# Side-chain swaps in a minibinder against SdhE

The target was the FAD assembly factor SdhE from *Acetobacter*.

Target sequence: MQDNFTASSPSSSSSASGVAEDNLAARRRRLKFRANHRGTFETDILIGGFVEANADTMTAEELTDMENILEMPDPELTDWLFGRLPLPEEKATPMLRRMVEDSRIRRGG

Starting binder sequence: SEIERRIKEVEEMIDRLKKLIEKIRAVIRKGVPPDEDVRRYFRKLAEIFGEPPPYEEGLKVLSKIVDGLFEQELKLLAELAAQ

A model of the two together, with the target as the first chain:
């Protein structure tokens, strides 16, 4: 008897945890796309670069934080990421603070 | 299942459209002449808008379409989880 299986149906072997992992994988793929397709070269580099480097290790909570950040208008995000304006406390989330600090480091200060 | 088949179709469409996005980016950023896929897409946009939009606007429209397909995929995954 071959195992040939069979192999077959790994996609059909989705347990509840496998479906949850498929959902997270889809969320990460969407996040990477959104971050890399914001419409300017500068935002694609800063925001896309951060998301590409970090999305695969973000928790579900961190993904939600990042998804919400990407709903913000690009002029506001770029002002914070380029250091033109300080990050307002009422908008700061853990992920947004990480992203602003990463941008500062990658720009070389 | 039927939901899984639809997920695969959505993923395949996303992949095709992402390739089209990269072609339009090459036109904008590198000055590469548009190929037939890019020209066909902009002809469709011209039918919708009455004239072909600038490449940058056509790219924005396409990016929104792809993001909508990602959203559709997530909804299908949620439906699959509810089975």
């Amino acid at each position: 008897m071959q195992d040939n299986f069979t192999a077959s149906s790994p996609s059909s072997s989705s347990s509840a945890s496998g479906v949850a992992e498929d959902n997270l994988a889809a969320r990460r793929r969407r996040l990477k796309f959104r971050a890399n397709h914001r419409g300017t070269f500068e935002t694609d580099i800063l925001i896309g670069g951060f998301v590409e480097a970090n999305a695969d290790t973000m928790t579900a909570e961190e993904l939600t934080d990042m998804e919400n950040i990407l709903e913000m208008p690009d002029p506001e995000l770029t002002d914070w990421l380029f250091g033109r304006l300080p990050l307002p406390e009422e908008k700061a989330t853990p992920m947004l603070r990480r992203m602003v600090e990463d941008s500062r480091i990658r720009r070389g200060g | 299942s039927e939901i899984e088949r639809r997920i695969k179709e959505v993923e395949e469409m996303i992949d095709r459209l992402k390739k089209l996005i990269e072609k339009i980016r090459a036109v904008i950023r590198k000055g590469v002449p548009p190929d037939e896929d890019v020209r066909r897409y902009f002809r469709k946009l011209a039918e919708i808008f009455g004239e072909p939009p600038p490449y940058e606007e056509g790219l924005k429209v396409l990016s929104k379409i792809v993001d909508g397909l990602f959203e559709q995929e997530l909804k299908l995954l949620a439906e699959l989880a509810a089975q």

All structures and changes in binding described here were predicted by computation, and none was measured.

## 1. I21R/D67Q/E71I

The first step, I21R/D67Q/E71I, was predicted to bind far worse than the starting design. Originally, binder I21 lay against target F33, while binder D67 formed a salt bridge with target R30, a residue that binder E71 only grazed. The variant could not be placed reliably. A charge beside the aromatic ring or the loss of the acids may have been responsible.

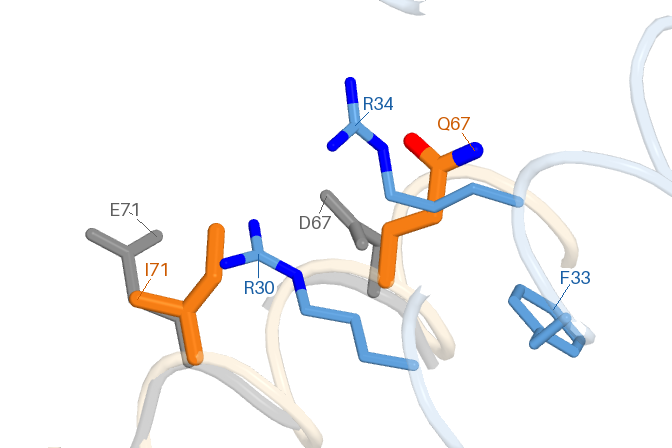
D67Q and E71I laid onto the earlier pose near target R30, F33 and R34, with old side chains gray, new ones orange and target residues blue. In every panel, a dashed line is a polar contact in that particular model; the description keeps to bonds found in a majority of the models.

## 2. I21T/D67F

With I21T/D67F, predicted affinity fell sharply, and no dependable binding mode emerged. Threonine offered less nonpolar surface to target F33, and phenylalanine could not form a salt bridge with target R30. Either swap could have caused the fall.

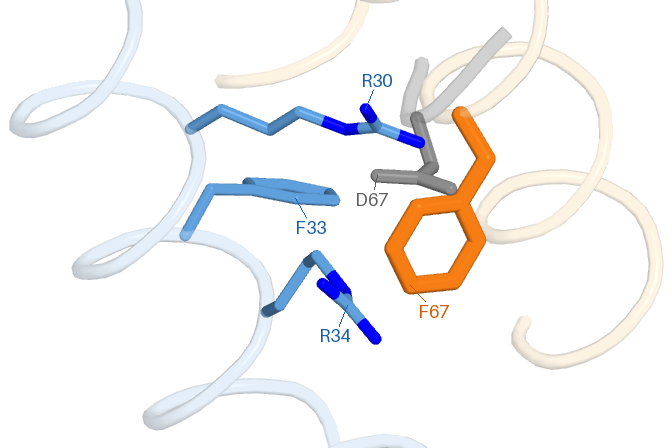
D67F superimposed on the earlier pose beside target R30, F33 and R34.

## 3. I21V/F70V/L77A

I21V/F70V/L77A was predicted to be strongly deleterious. On the binder's third helix, F70 had rested across target R29, R30 and F33, and binder L77 against target D22. Every swap shrank a hydrophobic side chain, so lost packing plausibly explained why the variant had no well-defined position.

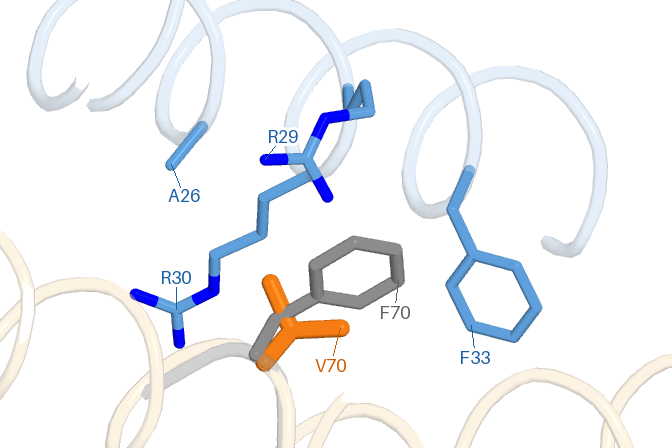
F70V overlaid on the earlier pose with target A26, R29, R30 and F33.

## 4. E4K/S63Y

Predicted affinity rose with E4K/S63Y, which became the running best. Binder S63 had touched target F33, whereas the tyrosine lay against target H37, which also gained a hydrogen bond from binder R25. Binder E4 had only brushed target S11, and the lysine made no lasting contact. Ring packing against the histidine was the likelier source of the gain, although the swaps were not separated.

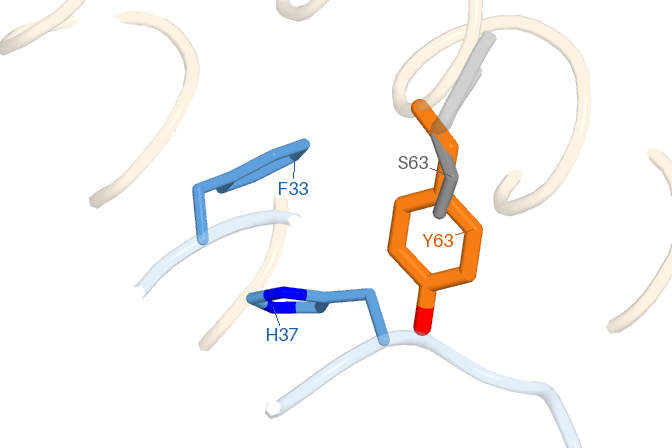
S63Y with target F33 and H37.

## 5. E22Q/F70Y

The E22Q/F70Y variant was predicted to bind worse than the running best. Binder residue 22 still skimmed target H37, and the tyrosine kept the phenylalanine's partners, but binder L80 lost its packing against target V19. The added hydroxyl may have nudged the third helix; the local contacts alone did not explain the decline.

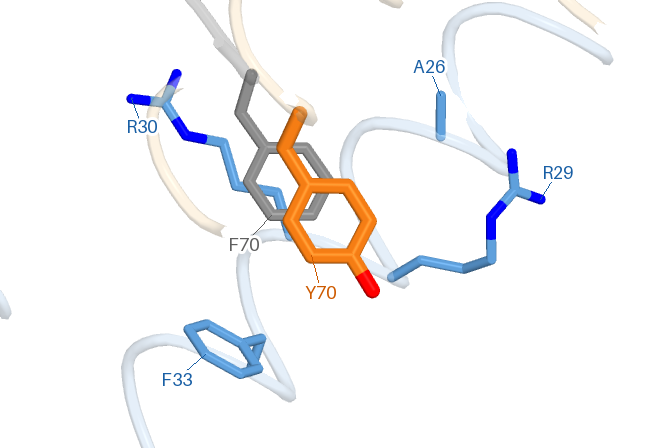
F70Y among target A26, R29, R30 and F33.

## 6. E11Y/F70W

E11Y/F70W brought a large fall in predicted affinity and left the binder's placement uncertain. Binder E11 had formed a salt bridge with target R29, which tyrosine could not reproduce. Tryptophan may also have been too bulky for the space beside target R29, R30 and F33.

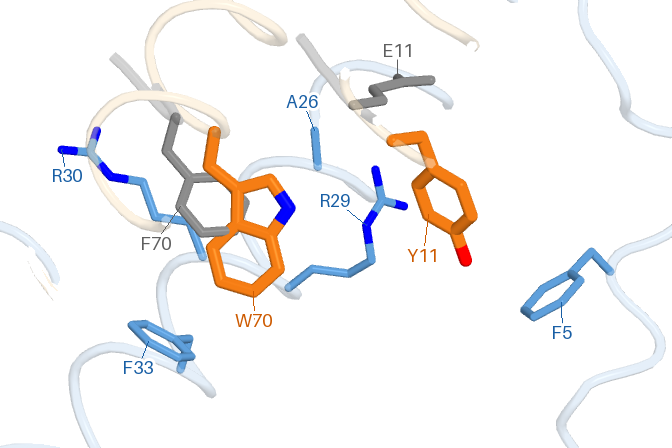
F70W and E11Y with target F5, A26, R29, R30 and F33.

## 7. D67E/F70W

Combining D67E/F70W was predicted to be highly deleterious, with no trustworthy model of the complex. Glutamate retained the charge that had paired with target R30, but on a longer side chain. The tryptophan shared with step 6 was a natural suspect, though it was never tried alone.

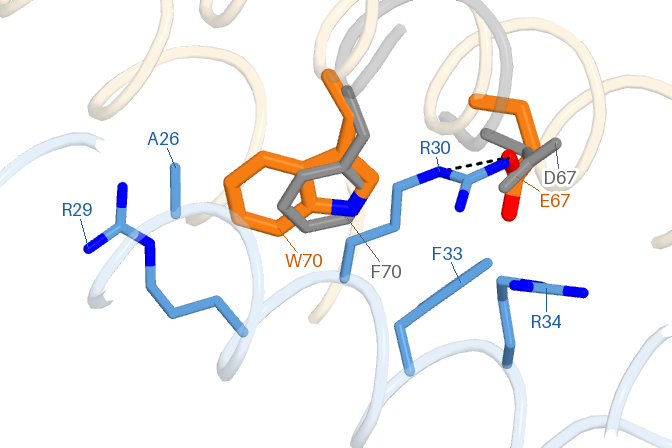
F70W and D67E beside target A26, R29, R30, F33 and R34.

## 8. R5E/K18E/V66I

R5E/K18E/V66I was predicted to be roughly neutral and was not kept. Binder residue 5 had no stable partner, and binder residues 18 and 66 stayed against target F33, joined by binder Y63. Target R29 exchanged salt bridges with binder E11 and E73 for ones with binder D15 and E18, while binder E22 gained a hydrogen bond to target H37. Gains and losses apparently balanced.

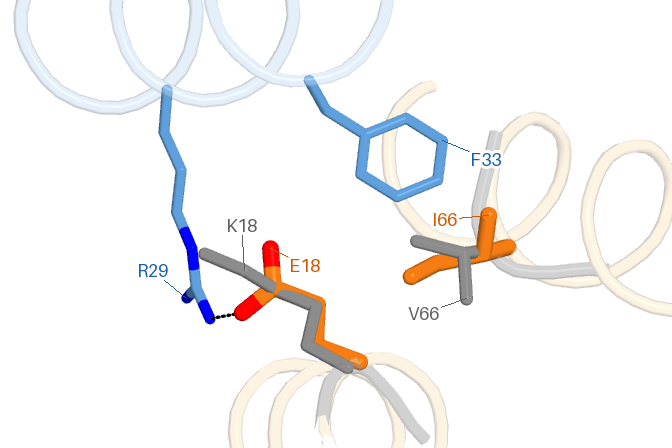
K18E and V66I near target R29 and F33.

## 9. K18R/D67S/E71G

Predicted affinity dropped steeply after K18R/D67S/E71G, and the binding mode was unresolved. Arginine preserved the charge beside target F33, but the other swaps removed the binder's acids near target R30. Losing the salt bridge there was a plausible cause, and glycine may also have loosened the helix.

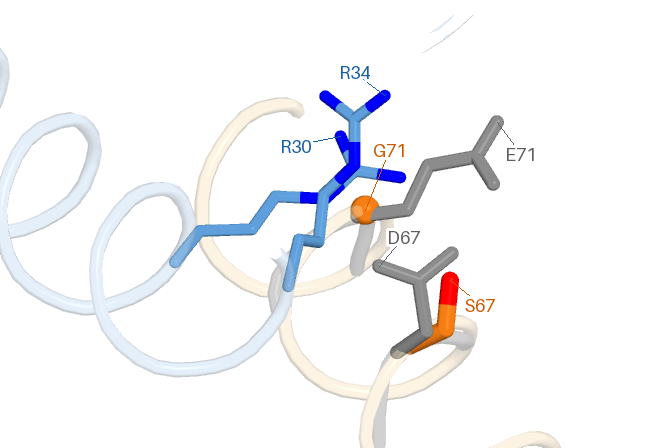
D67S and E71G placed on the earlier pose with target R30 and R34.

## 10. E73D/L77V

The pair E73D/L77V was predicted to bind much worse. The aspartate kept the salt bridge to target R29, and the valine touched target N23 as well as D22, but binder L80 came away from target V19. Shorter side chains may have shifted the helix, though the contacts did not account for so large a loss.

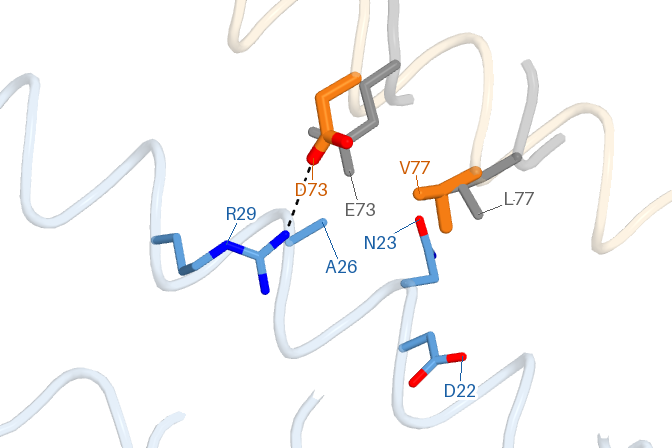
L77V and E73D with target D22, N23, A26 and R29.

## 11. D67S/F70M/E71D

D67S/F70M/E71D lowered predicted affinity greatly and gave no convincing complex. Serine could not maintain the salt bridge to target R30, and aspartate at binder position 71 apparently did not compensate. Flexible methionine may also have been a poor substitute for the flat ring against target F33 and the nearby arginines.

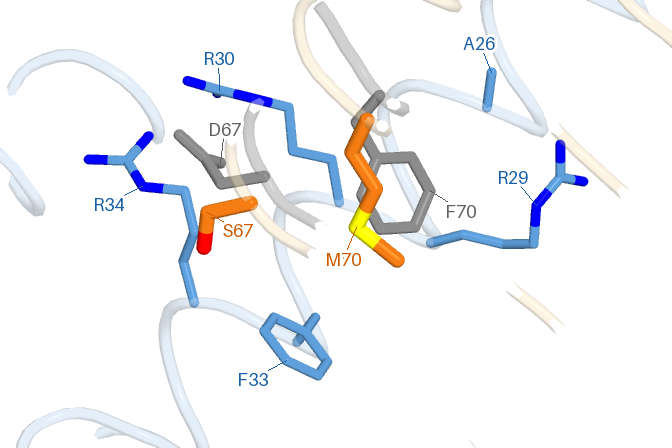
F70M and D67S near target A26, R29, R30, F33 and R34.

## 12. F70E/E71W

With F70E/E71W, the binder was predicted to bind far worse and could not be positioned with confidence. Although binder F70 had lain against target R29 and R30, an acid did not serve in this combination, suggesting that the site needed nonpolar packing. An aromatic ring one position along did not restore the fit.

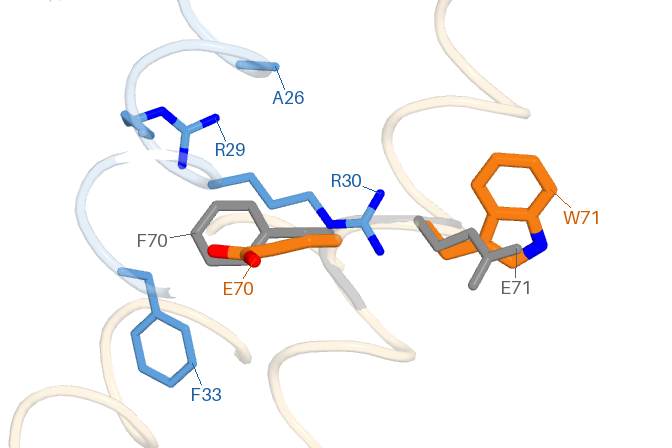
F70E and E71W mapped onto the earlier pose beside target A26, R29, R30 and F33.

## 13. G68A/E73Q

Predicted affinity fell with G68A/E73Q. Binder residue 68 had no persistent contact in either form. At binder position 73, the salt bridge to target R29 became a hydrogen bond, and elsewhere binder R25 lost its hydrogen bond to the backbone of target N36. Reduced charge attraction was a reasonable, though unproven, explanation.

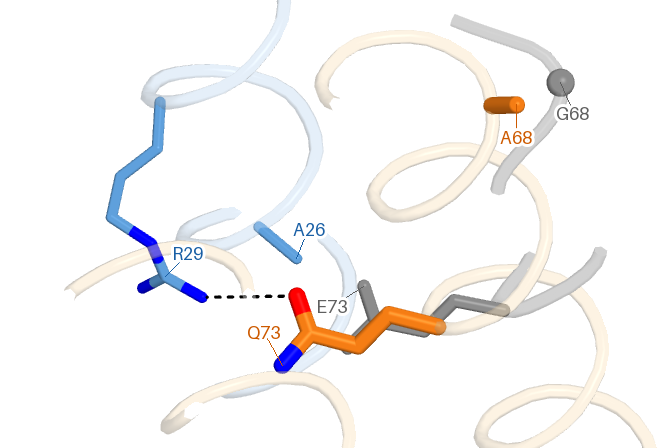
E73Q and G68A with target A26 and R29.

## 14. K4N/V66M

K4N/V66M was predicted to be severely deleterious, leaving no reliable bound arrangement. Binder K4 had lacked a steady partner, whereas binder V66 had sat against target F33. The longer methionine therefore seemed the likelier cause, perhaps by crowding that ring.

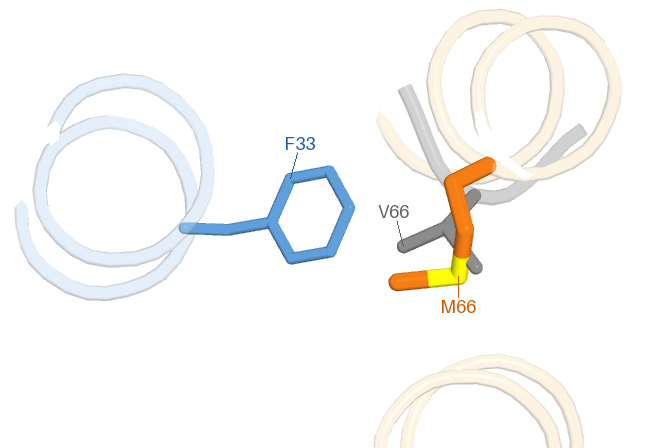
V66M next to target F33.

## 15. F70Q/L74Y

A steep fall in predicted affinity followed F70Q/L74Y, and the binder's orientation became doubtful. Glutamine replaced the aromatic surface facing target F33 with a polar amide. Binder L74 had fitted against target A26 and R27, where tyrosine may have been too large.

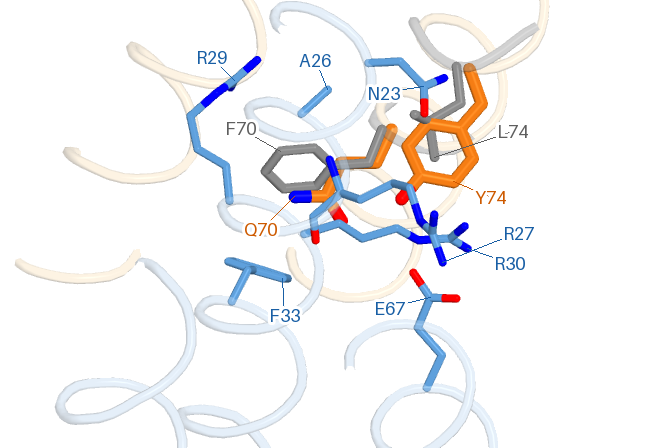
F70Q and L74Y laid onto the earlier pose, with target residues including A26, R27, R29, R30 and F33.

## 16. R25M/E71K

R25M/E71K left predicted affinity about unchanged, and the running best was retained. Binder R25 had made hydrogen bonds to the target's N36 backbone and H37, plus a salt bridge to target D44; methionine merely grazed the histidine. Binder K71 lay against target R30 despite their like charges. The arginine's polar network seemed dispensable, unless the new packing offset its loss.

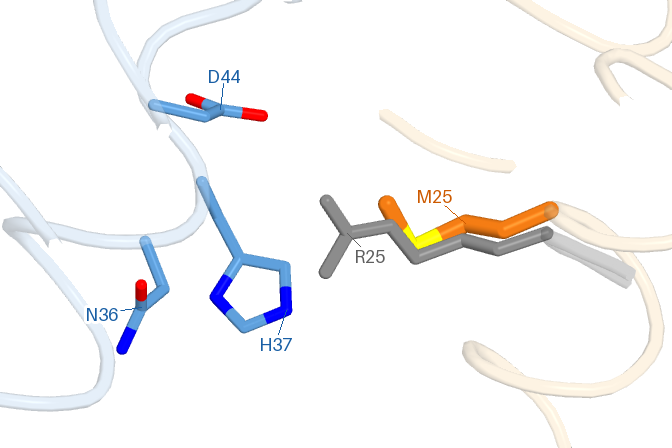
R25M with target N36, H37 and D44.

## 17. K18E/E22K/R29E

K18E/E22K/R29E was predicted to be beneficial and was carried forward. Binder E18 stayed against target F33 and, with binder D15, took over the pairing with target R29 from binder E11 and E73. Binder K22 and E29 had no lasting contacts. The salt bridge from binder position 29 to target D44 disappeared, as did binder R25's hydrogen bond to target H37.

Since K18E had accompanied a similar exchange in the neutral step 8, that exchange alone did not explain the gain.

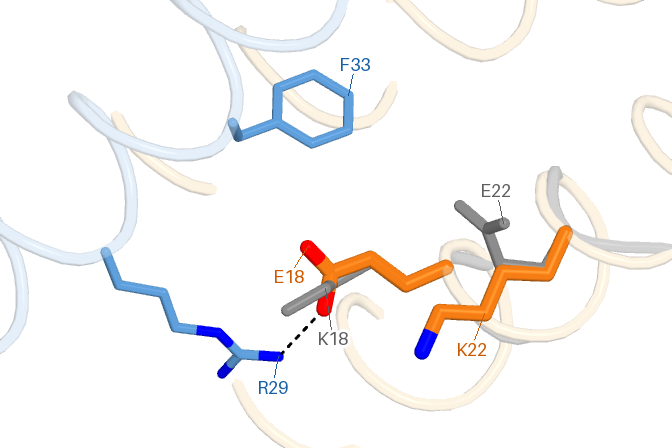
K18E and E22K near target R29 and F33, with the old binder laid onto the new pose.

## 18. E11K/I14D/R25K

The E11K/I14D/R25K variant was predicted to bind better and became the running best. Binder I14 had scarcely reached target R29, but the aspartate formed a salt bridge with it. Binder E73 regained its bridge to that arginine, while binder D15 and E18 lost theirs.

Binder K11 brought a like charge close to target R29, and binder K25 gave up the salt bridge to target D44. Better-placed acids may have outweighed these apparent costs, but no swap was isolated.

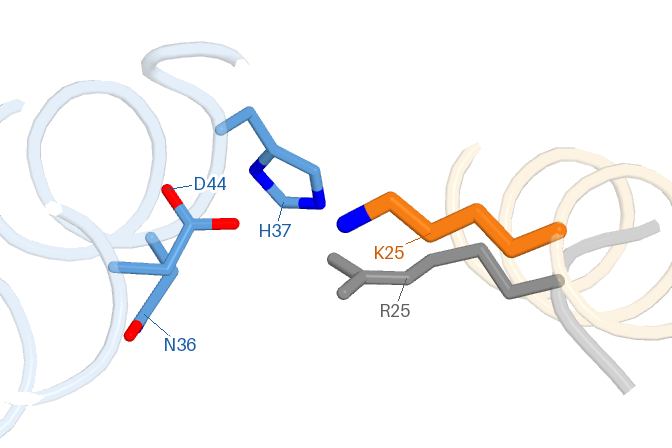
R25K beside target N36, H37 and D44.

## 19. I21V/D67Y/E71Y

Predicted affinity fell heavily with I21V/D67Y/E71Y, and no credible pose remained. In the running best, binder D67 had formed salt bridges with target R30 and R34, and binder E71 with target R30. The tyrosines removed those charges, while valine probably covered target F33 less fully than isoleucine.

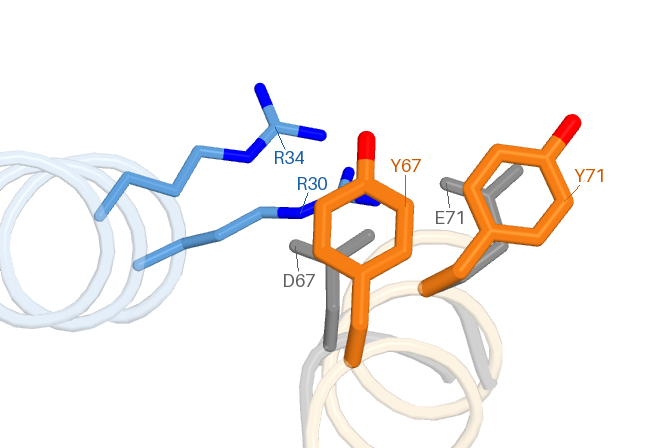
D67Y and E71Y superimposed on the earlier pose with target R30 and R34.

## The best design and what the predictions favored

The best design came from step 18 and was predicted to bind far better than the start. It combined E4K/S63Y, K18E/E22K/R29E and E11K/I14D/R25K.

Final binder sequence: SEIKRRIKEVKEMDDRLEKLIKKIKAVIEKGVPPDEDVRRYFRKLAEIFGEPPPYEEGLKVLYKIVDGLFEQELKLLAELAAQ

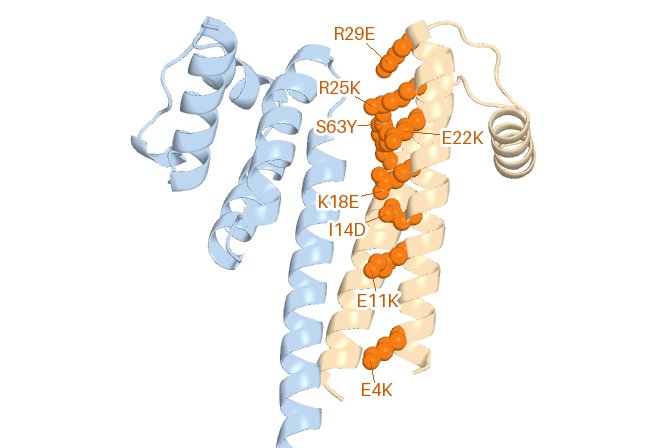
The whole final complex, with the target pale blue, the binder pale orange and side chains that differ from the start as orange spheres.

The predictions favored a closely fitted hydrophobic patch around target F33, built from binder I21, V66 and F70. Every variant that replaced F70 fared worse, even with tyrosine, although each carried other swaps. Position 66 accepted isoleucine in a neutral combination, whereas the variant with methionine fared badly. Binder L74, L77 and L80 extended the packing along the target helix toward V19, and binder Y63 supplied an aromatic ring against target H37.

Around this patch, the predictions favored acids facing the target's arginines: binder D67 for target R30 and R34, and binder D14 and E73 for target R29. Binder E71 also paired with target R30 but appeared less essential, as did the salt bridges from binder positions 25 and 29 to target D44.

The changes to avoid in the binder, as far as combined swaps could show, were replacing F70 or D67, shrinking I21 or L77, making I21 polar, putting a long or bulky side chain at 66 or 74, and shortening or neutralizing E73.